# Shaping a nanobody against the core-binding domain of XerD

The surface this nanobody covers is built from the ends of helices and the loops that follow them, with a tryptophan and small alanines lying among charged side chains. It belongs to the core-binding domain of the tyrosine recombinase XerD from Corynebacterium glutamicum. Every structure and binding effect described here is a model's prediction, and none has been measured in an experiment.

Target sequence: MKARVLAKTWLTHLAVERGLSANTLSNYRRDVERYCDWLEAAGLDDIRDITTAHVESYVKDLRRGIDGQQALSASSAGRALIVARGLHKFAL

Starting nanobody sequence: EVQLLESGGGEVQPGGSLRLSCAASGHTISRHATSWYRQAPGKQREWVSTIFLLGKTKYAESVKGRFTISRDNAKNTLYLQMSSLRAEDTAVYYCAKAKLYGRGVERPEAYDYWGQGTLVTVKP

Modelled complex:
């Protein structure tokens, strides 16, 4: 199952089944799309092949910053991690 | 400032081998997908191979089993080991750095920096 396809399904689930506000959904979408972009750059596409070590590498990259982009604060990286974990929990 | 400098091109007989290098500066190659492309005369640039930021590799079907992409993170250098070279491998070879959020590493639009290229000529 491709992570980007699952992310779209998850966002729909959050909107319809969980009733999250538009602002909250917008934040989830931004965070999960960033995660999916990172997964593509890592050569990962099947959610079932993604390990805890991969997610840790993602957060580490966010904290260090990537070419010309500002490093995330500890709190922003923490929120990005929560969203990545939420996507994986939904995939179970 | 990101710079990519290819080297190692030259003339070779059919069936021969060459090793191309791409020295990177201004960024850390292990934090991005990095690719080799080639352009034969009169043709569009063609994707050859990618090494992803976590080390997974991917190859165009035309080079599978003959070419090996690798990198040395300590030297910040990308390599392409080419073997069993054929006349159709004659091209200028480029290395390219992917954008973080780029998609479709087989598409040139995924890349924001390109080297100047190194010529590989496989004699008829």

Residues are numbered sequentially along each chain, without an antibody numbering scheme. All mutations are in the nanobody, whose binding loops are called CDR1, CDR2 and CDR3. Each step makes a variant of the best design so far and ranks it against that design.

## Step 1: Ala33 to Met and Leu54 to Gln

Ala33 in CDR1 only grazes the target's Ala41, while Leu54 in CDR2 rests on its Trp38 and Ala42. Changing them to Met and Gln is predicted to be severely damaging, so the starting design stays.

The model cannot place this variant reliably. Methionine may crowd a tight space, or polar glutamine may suit the nonpolar patch poorly, but the two effects cannot be separated.

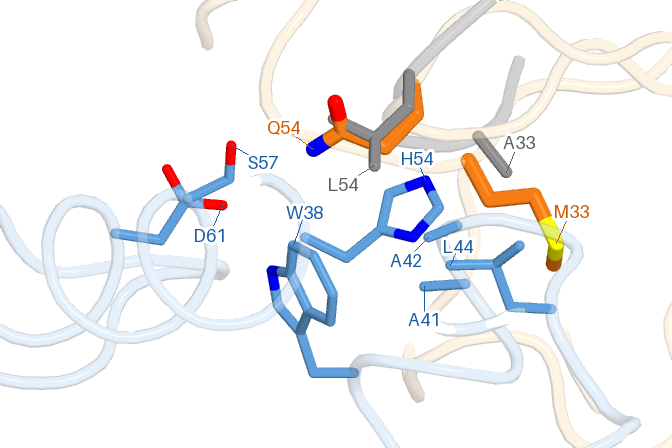
Ala33 to Met and Leu54 to Gln near the target's Trp38, Ala41 and Ala42, with old side chains in gray, new ones in orange and target residues in blue. Dashes in these pictures mark polar contacts in a single prediction; a bond that most other predictions lack is treated as absent in the text.

## Step 2: Ala98 to His

Ala98 in CDR3 has no lasting contact with the target. With histidine there, the nanobody is predicted to bind more tightly, and the mutation is kept.

His98 just reaches the target's Ala41 and Asp67. The larger side chain may fill some empty space, though such light contacts do not fully explain the gain.

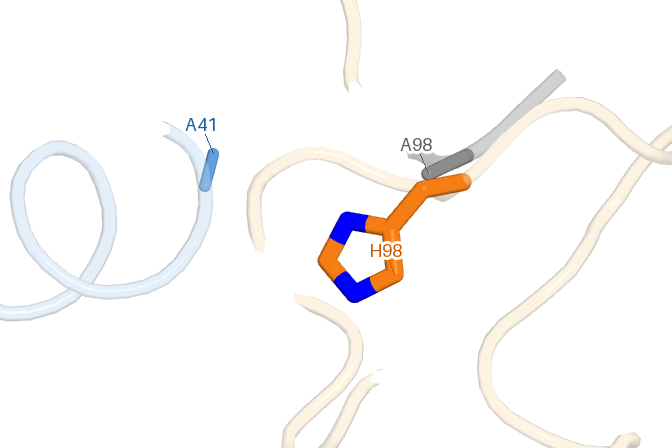
Ala98 to His, beside the target's Ala41.

## Step 3: Leu100 to Arg and Arg103 to Leu

In CDR3, Leu100 lies against the target's Ile66 and Asp67, with a backbone hydrogen bond to the latter. Arg103 presses against the target's Arg4. Replacing both gives a predicted gain, and the pair carries forward.

Arg100 and Leu103 only brush the target's Glu40, but the nanobody's His98 now rests on that glutamate and hydrogen-bonds to it. Relief of repulsion between the arginines may help, as may the new bond. Neither mutation can take the credit alone.

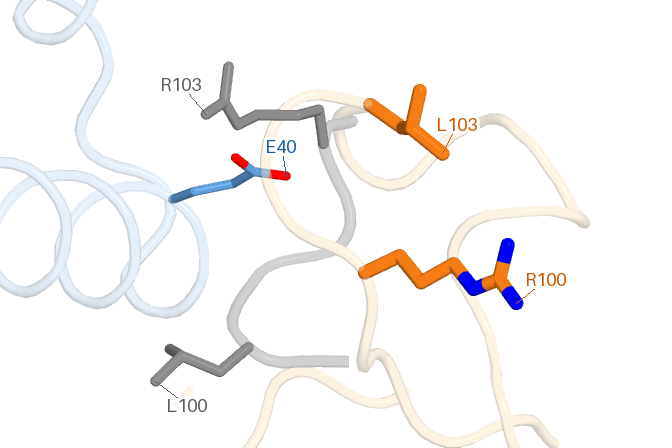
Leu100 to Arg and Arg103 to Leu near the target's Glu40, with the old binder laid onto the new pose.

## Step 4: Phe52 to Gly

Phe52 in CDR2 covers the target's Ala41, Ala42 and Gly43, where a helix runs into a loop. Glycine here is predicted to weaken binding greatly, so phenylalanine stays.

No dependable bound structure emerges. These small target residues probably offer a shallow surface for a broad ring to lie on, and glycine leaves it uncovered.

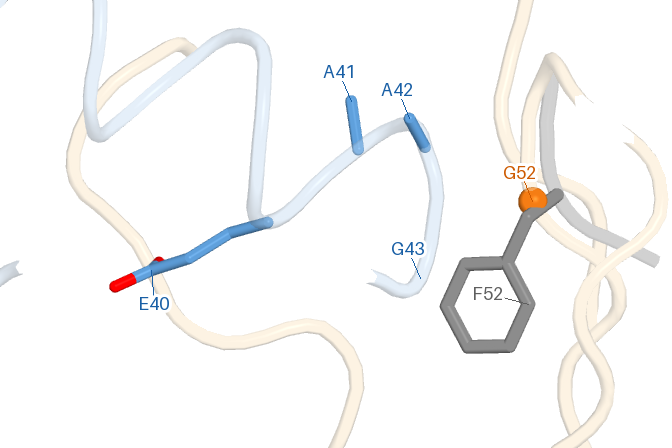
Phe52 to Gly, with the target's Glu40, Ala41, Ala42 and Gly43.

## Step 5: Arg31 to Trp and Leu54 to Met

Arg31 in CDR1 leans on the target's like-charged Arg64 and hydrogen-bonds to the backbone of its Gly65. Leu54 sits on the target's Trp38 and Ala42. The double mutant is far less likely to bind, by the model, and is dropped.

Its position on the target is uncertain. Tryptophan's bulk or the loss of leucine's branched shape could be responsible, and this step cannot distinguish them.

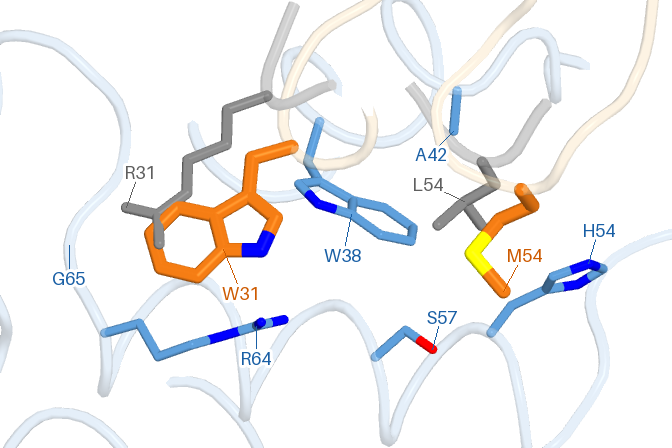
Arg31 to Trp and Leu54 to Met, with the target's Trp38, Ala42, Arg64 and Gly65.

## Step 6: Phe52 to Trp and Leu54 to Gly

Between them, these CDR2 residues cover the target's Trp38 and its stretch from Ala41 to Gly43. Enlarging one and removing the other's side chain brings a large predicted loss, and neither change is kept.

The model settles on no clear arrangement. Glycine presumably gives up leucine's nonpolar packing, and tryptophan may be too large, though either could be the main cause.

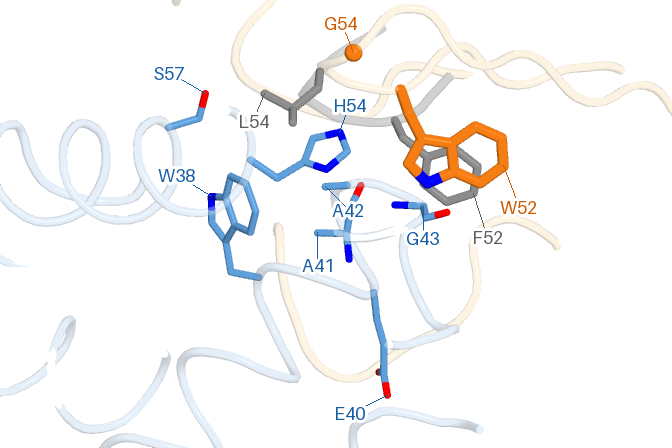
Phe52 to Trp and Leu54 to Gly, near the target's Trp38, Ala41, Ala42 and Gly43.

## Step 7: Phe52 to Leu

This mutation swaps the ring lying over the target's Ala41, Ala42 and Gly43 for a smaller, branched side chain. The variant is predicted to bind much more weakly, so Phe52 remains.

There is no reliable complex to inspect. Since leucine is also hydrophobic, the position seems to need something more specific, probably the flat face of an aromatic ring.

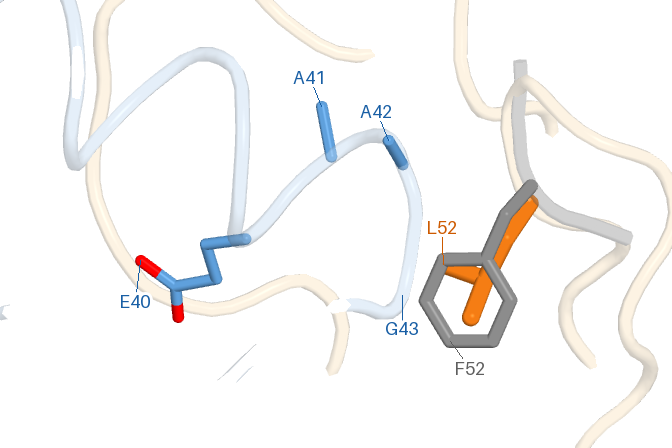
Phe52 to Leu, beside the target's stretch from Glu40 to Gly43.

## Step 8: His32 to Gln

His32 in CDR1 touches the target's Asp67 and forms a hydrogen bond with it. Glutamine is predicted to be tolerated, with no clear advantage, and the best design so far keeps histidine.

Gln32 still contacts Asp67 but lacks the hydrogen bond. That bond may be worth little, as often happens where water can satisfy the same polar groups.

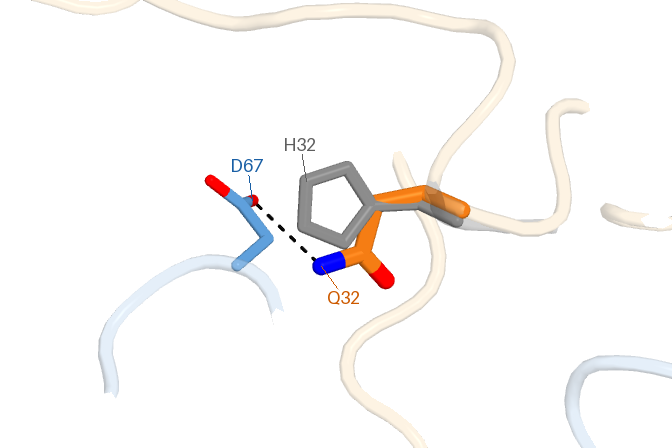
His32 to Gln, next to the target's Asp67.

## Step 9: Leu53 to Ile and Tyr101 to Gly

Leu53 in CDR2 nestles against the target's Trp38, Ala41 and Ala42, with a backbone-to-backbone hydrogen bond to Ala41. Tyr101 in CDR3 lies on the target's Asp37 and Glu40. Together the mutations are predicted to be advantageous, and both are adopted.

Ile53 reproduces leucine's contacts, while Gly101 hydrogen-bonds to Glu40 through its backbone. Glycine's flexibility may let the loop turn its backbone NH groups toward the carboxylate. In this design, the nanobody's Gly102, Leu103 and Gly104 also make backbone bonds to Glu40.

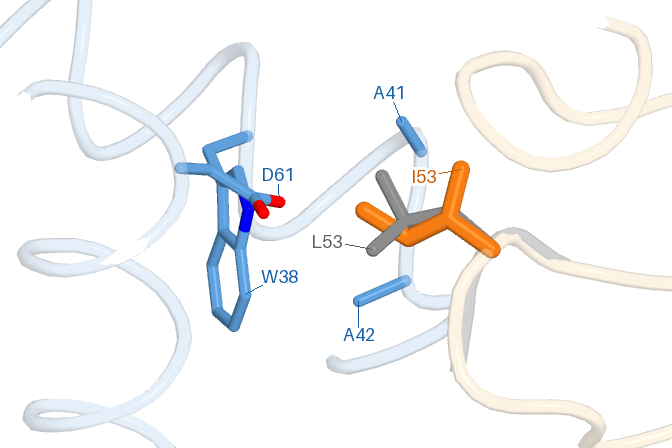
Leu53 to Ile, with the target's Trp38, Ala41, Ala42 and Asp61.

## Step 10: Lys97 to His and His98 to Lys

These CDR3 neighbors trade side chains. Lys97 has no persistent target contact at this point, while His98 touches and hydrogen-bonds to the target's Glu40. The swap is predicted to weaken binding sharply and is discarded.

His97 stays out of contact, Lys98 forms a salt bridge with Glu40, and the nanobody's Thr28 gains a hydrogen bond to the target's Asp67. However, Arg100 leaves the target's Asp37 and Ala41, and Gly101 loses its bond to Glu40. A salt bridge apparently cannot make up for a disturbed loop.

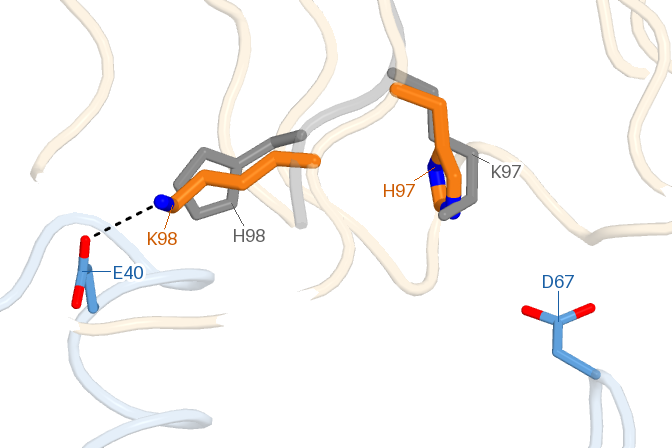
Lys97 to His and His98 to Lys, with the target's Glu40 and Asp67.

## Step 11: Lys56 to Glu and Gly104 to Asp

Lys56 in CDR2 lies against the target's Gly43 and hydrogen-bonds to its backbone. Gly104 in CDR3 offers its own backbone to the target's Glu40. Making both acidic causes a large predicted loss, and the design stays as it is.

Glu56 only skims the target's Ala42 and Gly43, and Asp104 holds no stable contact. The nanobody's His98 and Gly102 lose their bonds to Glu40, although Leu103 now meets the target's Arg4. Repulsion from Glu40 may contribute, as may the loss of lysine's hydrogen bond donor.

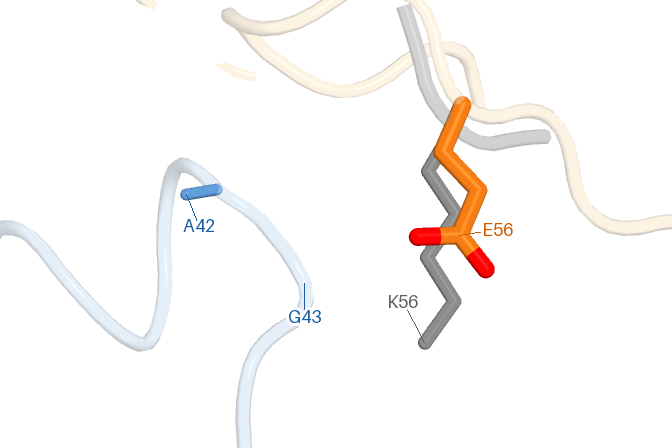
Lys56 to Glu, beside the target's Ala42 and Gly43.

## Step 12: Gly102 to Glu

Gly102 in CDR3 hydrogen-bonds through its backbone to the target's Glu40. Glutamate here is predicted to be highly damaging and is not kept.

Glu102 reaches the target's Arg4, but the backbone bond is gone, along with those from the nanobody's Gly101 and Leu103. A likely reason is that a negative charge sits badly in a loop wrapped around another carboxylate, even with an arginine nearby.

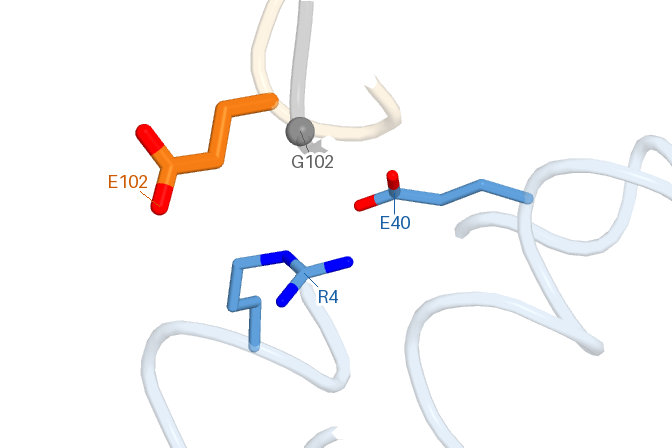
Gly102 to Glu, with the target's Arg4 and Glu40.

## Step 13: Arg100 to Leu and Gly104 to Asn

Arg100 rests on the target's Asp37 and Ala41, and the backbone of Gly104 bonds to its Glu40. This CDR3 variant is predicted to bind more weakly, so both mutations are left behind.

Leu100 contacts the target's Asp37 and Ile66, while Asn104 finds no lasting partner. The nanobody's His98, Gly101 and Gly102 lose their hydrogen bonds to Glu40. Both variants that replace Gly104 disturb this network, suggesting that the loop needs glycine there, though neither tests it alone.

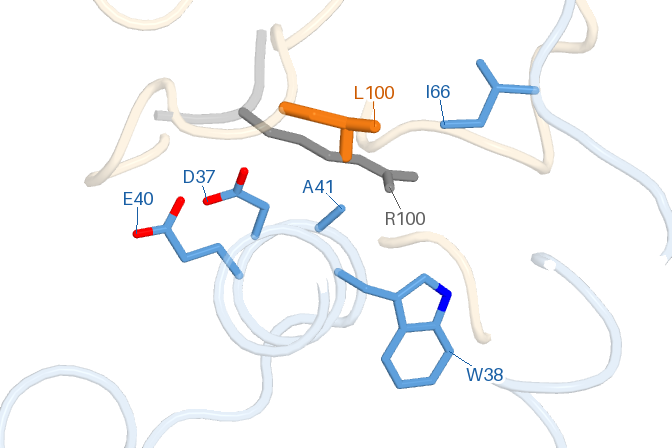
Arg100 to Leu, near the target's Asp37, Glu40, Ala41 and Ile66.

## Step 14: Ile53 to Leu

Ile53 touches the target's Trp38, Ala41 and Ala42 and shares a backbone hydrogen bond with Ala41. Restoring leucine leaves predicted binding essentially unchanged, and isoleucine stays.

Leu53 makes the same contacts, so either shape seems to fit. This also separates the mutations of step 9, pointing to Tyr101 to Gly as the source of that predicted gain.

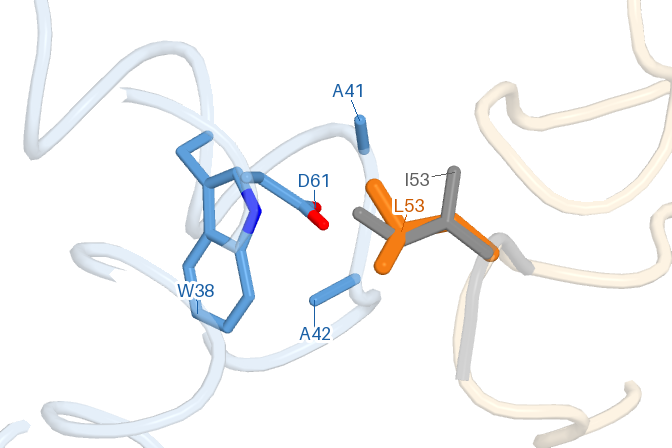
Ile53 to Leu, among the target's Trp38, Ala41, Ala42 and Asp61.

## Step 15: Phe52 to Tyr and Gly102 to Asn

Phe52 spans the target's Ala41 to Gly43, and Gly102 makes a backbone bond to its Glu40. The pair of mutations is predicted to be roughly neutral and is not adopted.

Tyr52 covers the same residues, consistent with a need for an aromatic ring. Asn102 trades Glu40 for contact with the target's Arg4, which also bonds to the backbone of the nanobody's Gly101. His98 leaves Glu40, and Arg100 exchanges the target's Asp37 for a salt bridge with its Asp61. These gains and losses may cancel.

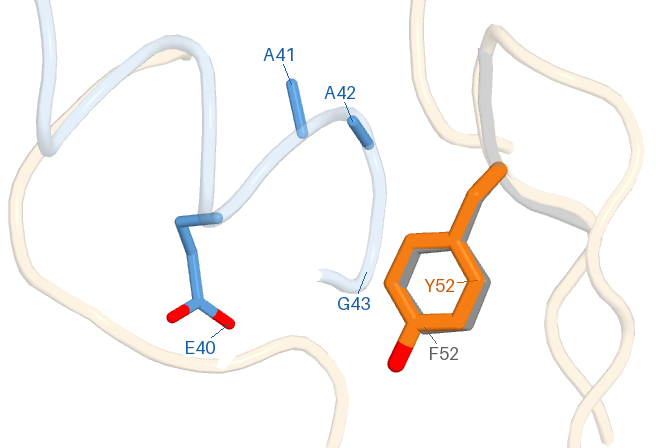
Phe52 to Tyr, with the target's Glu40, Ala41, Ala42 and Gly43.

## Step 16: Arg31 to Trp and Leu103 to Phe

Arg31 sits against the target's Arg64, while the backbone of Leu103 bonds to its Glu40. With aromatic residues at both positions, the nanobody is about as likely to bind, by the model, and the best design so far stands.

Trp31 spreads over the target's Arg64, Ile66 and Asp67, while Phe103 only grazes Glu40. Since tryptophan is accommodated here, Leu54 to Met becomes the likelier cause of the loss in step 5, although the surrounding sequence differs.

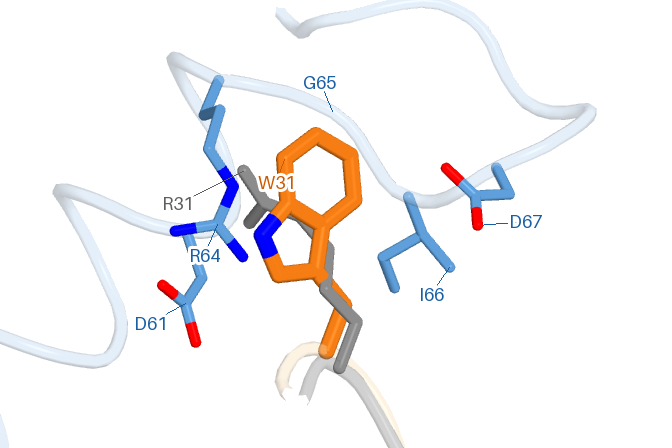
Arg31 to Trp, near the target's Arg64, Ile66 and Asp67.

## Step 17: His27 to Phe and Arg31 to Ser

In CDR1, His27 lightly touches the target's Asp67, and Arg31 leans on its Arg64. These mutations bring neither a clear predicted gain nor a loss, and are not carried forward.

Phe27 remains at the fringe of Asp67, and Ser31 just reaches the target's Ile66. Arginine's packing may be offset by charge repulsion, leaving little to lose when it is replaced.

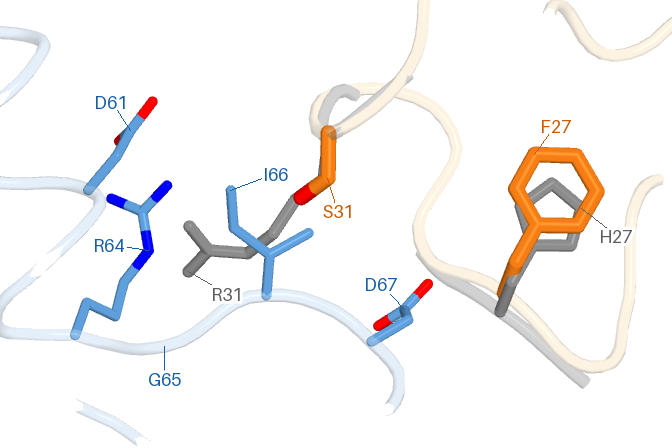
His27 to Phe and Arg31 to Ser, with the target's Arg64, Ile66 and Asp67.

## Step 18: Gly102 to Lys

This mutation puts a positive side chain on Gly102, whose backbone bonds to the target's Glu40. Lysine is predicted to be tolerated without improving binding, so glycine stays.

Lys102 lies against the target's Arg4. In the nanobody, His98 lets go of Glu40 while Val105 gains a backbone bond to it. Arg100 leaves the target's Asp37 for a salt bridge with its Asp61, and His32 meets its Ile66. With lysine and asparagine both accommodated, glutamate's problem in step 12 looks more like charge than size.

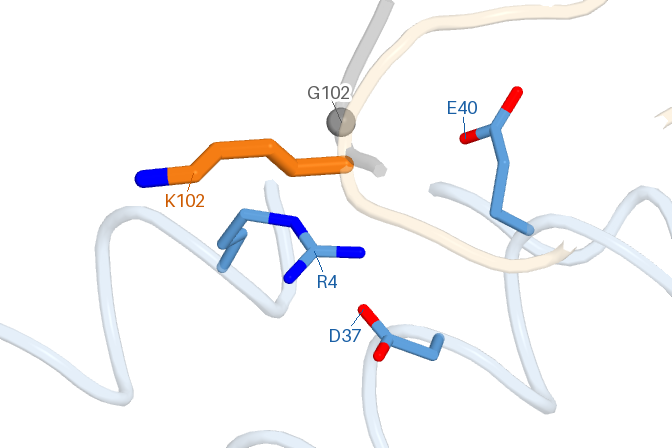
Gly102 to Lys, with the target's Arg4, Asp37 and Glu40.

## What this target wants from a binder

The best design overall comes from step 9 and is predicted to bind much more tightly than the start. It carries Leu53 to Ile, Ala98 to His, Leu100 to Arg, Tyr101 to Gly and Arg103 to Leu, and the model is confident in its interface.

Final nanobody sequence: EVQLLESGGGEVQPGGSLRLSCAASGHTISRHATSWYRQAPGKQREWVSTIFILGKTKYAESVKGRFTISRDNAKNTLYLQMSSLRAEDTAVYYCAKHKRGGLGVERPEAYDYWGQGTLVTVKP

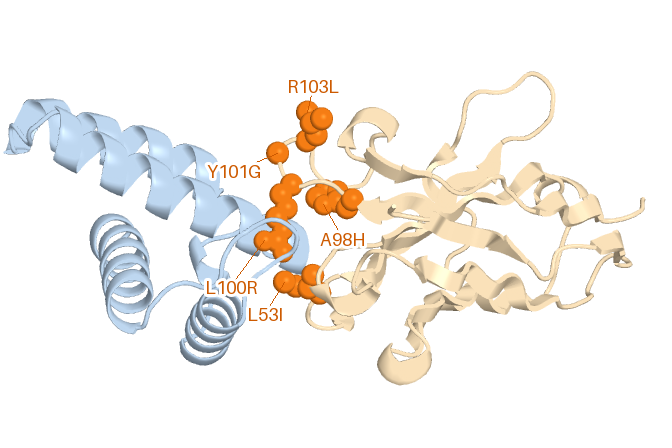
The whole final complex, with the target in pale blue, the binder in pale orange and side chains that differ from the start as orange spheres.

The predictions favor a close nonpolar fit between CDR2 and the target's Trp38, Ala41, Ala42 and Gly43. That means phenylalanine or tyrosine at binder position 52, avoiding glycine and leucine, and either isoleucine or leucine at 53. Leu54 and Lys56 look worth preserving, although they are only ever changed alongside other residues.

They also favor a CDR3 that surrounds the target's Glu40 with backbone hydrogen bonds from positions 101 to 104, supported by His98, with Arg100 packed alongside. Glycine is preferred at 101 and probably at 104. Position 102 accepts neutral or positive residues, but acidic side chains in this stretch are best avoided. The CDR1 positions 27, 31 and 32 appear more forgiving, with room for varied side chains at little predicted cost.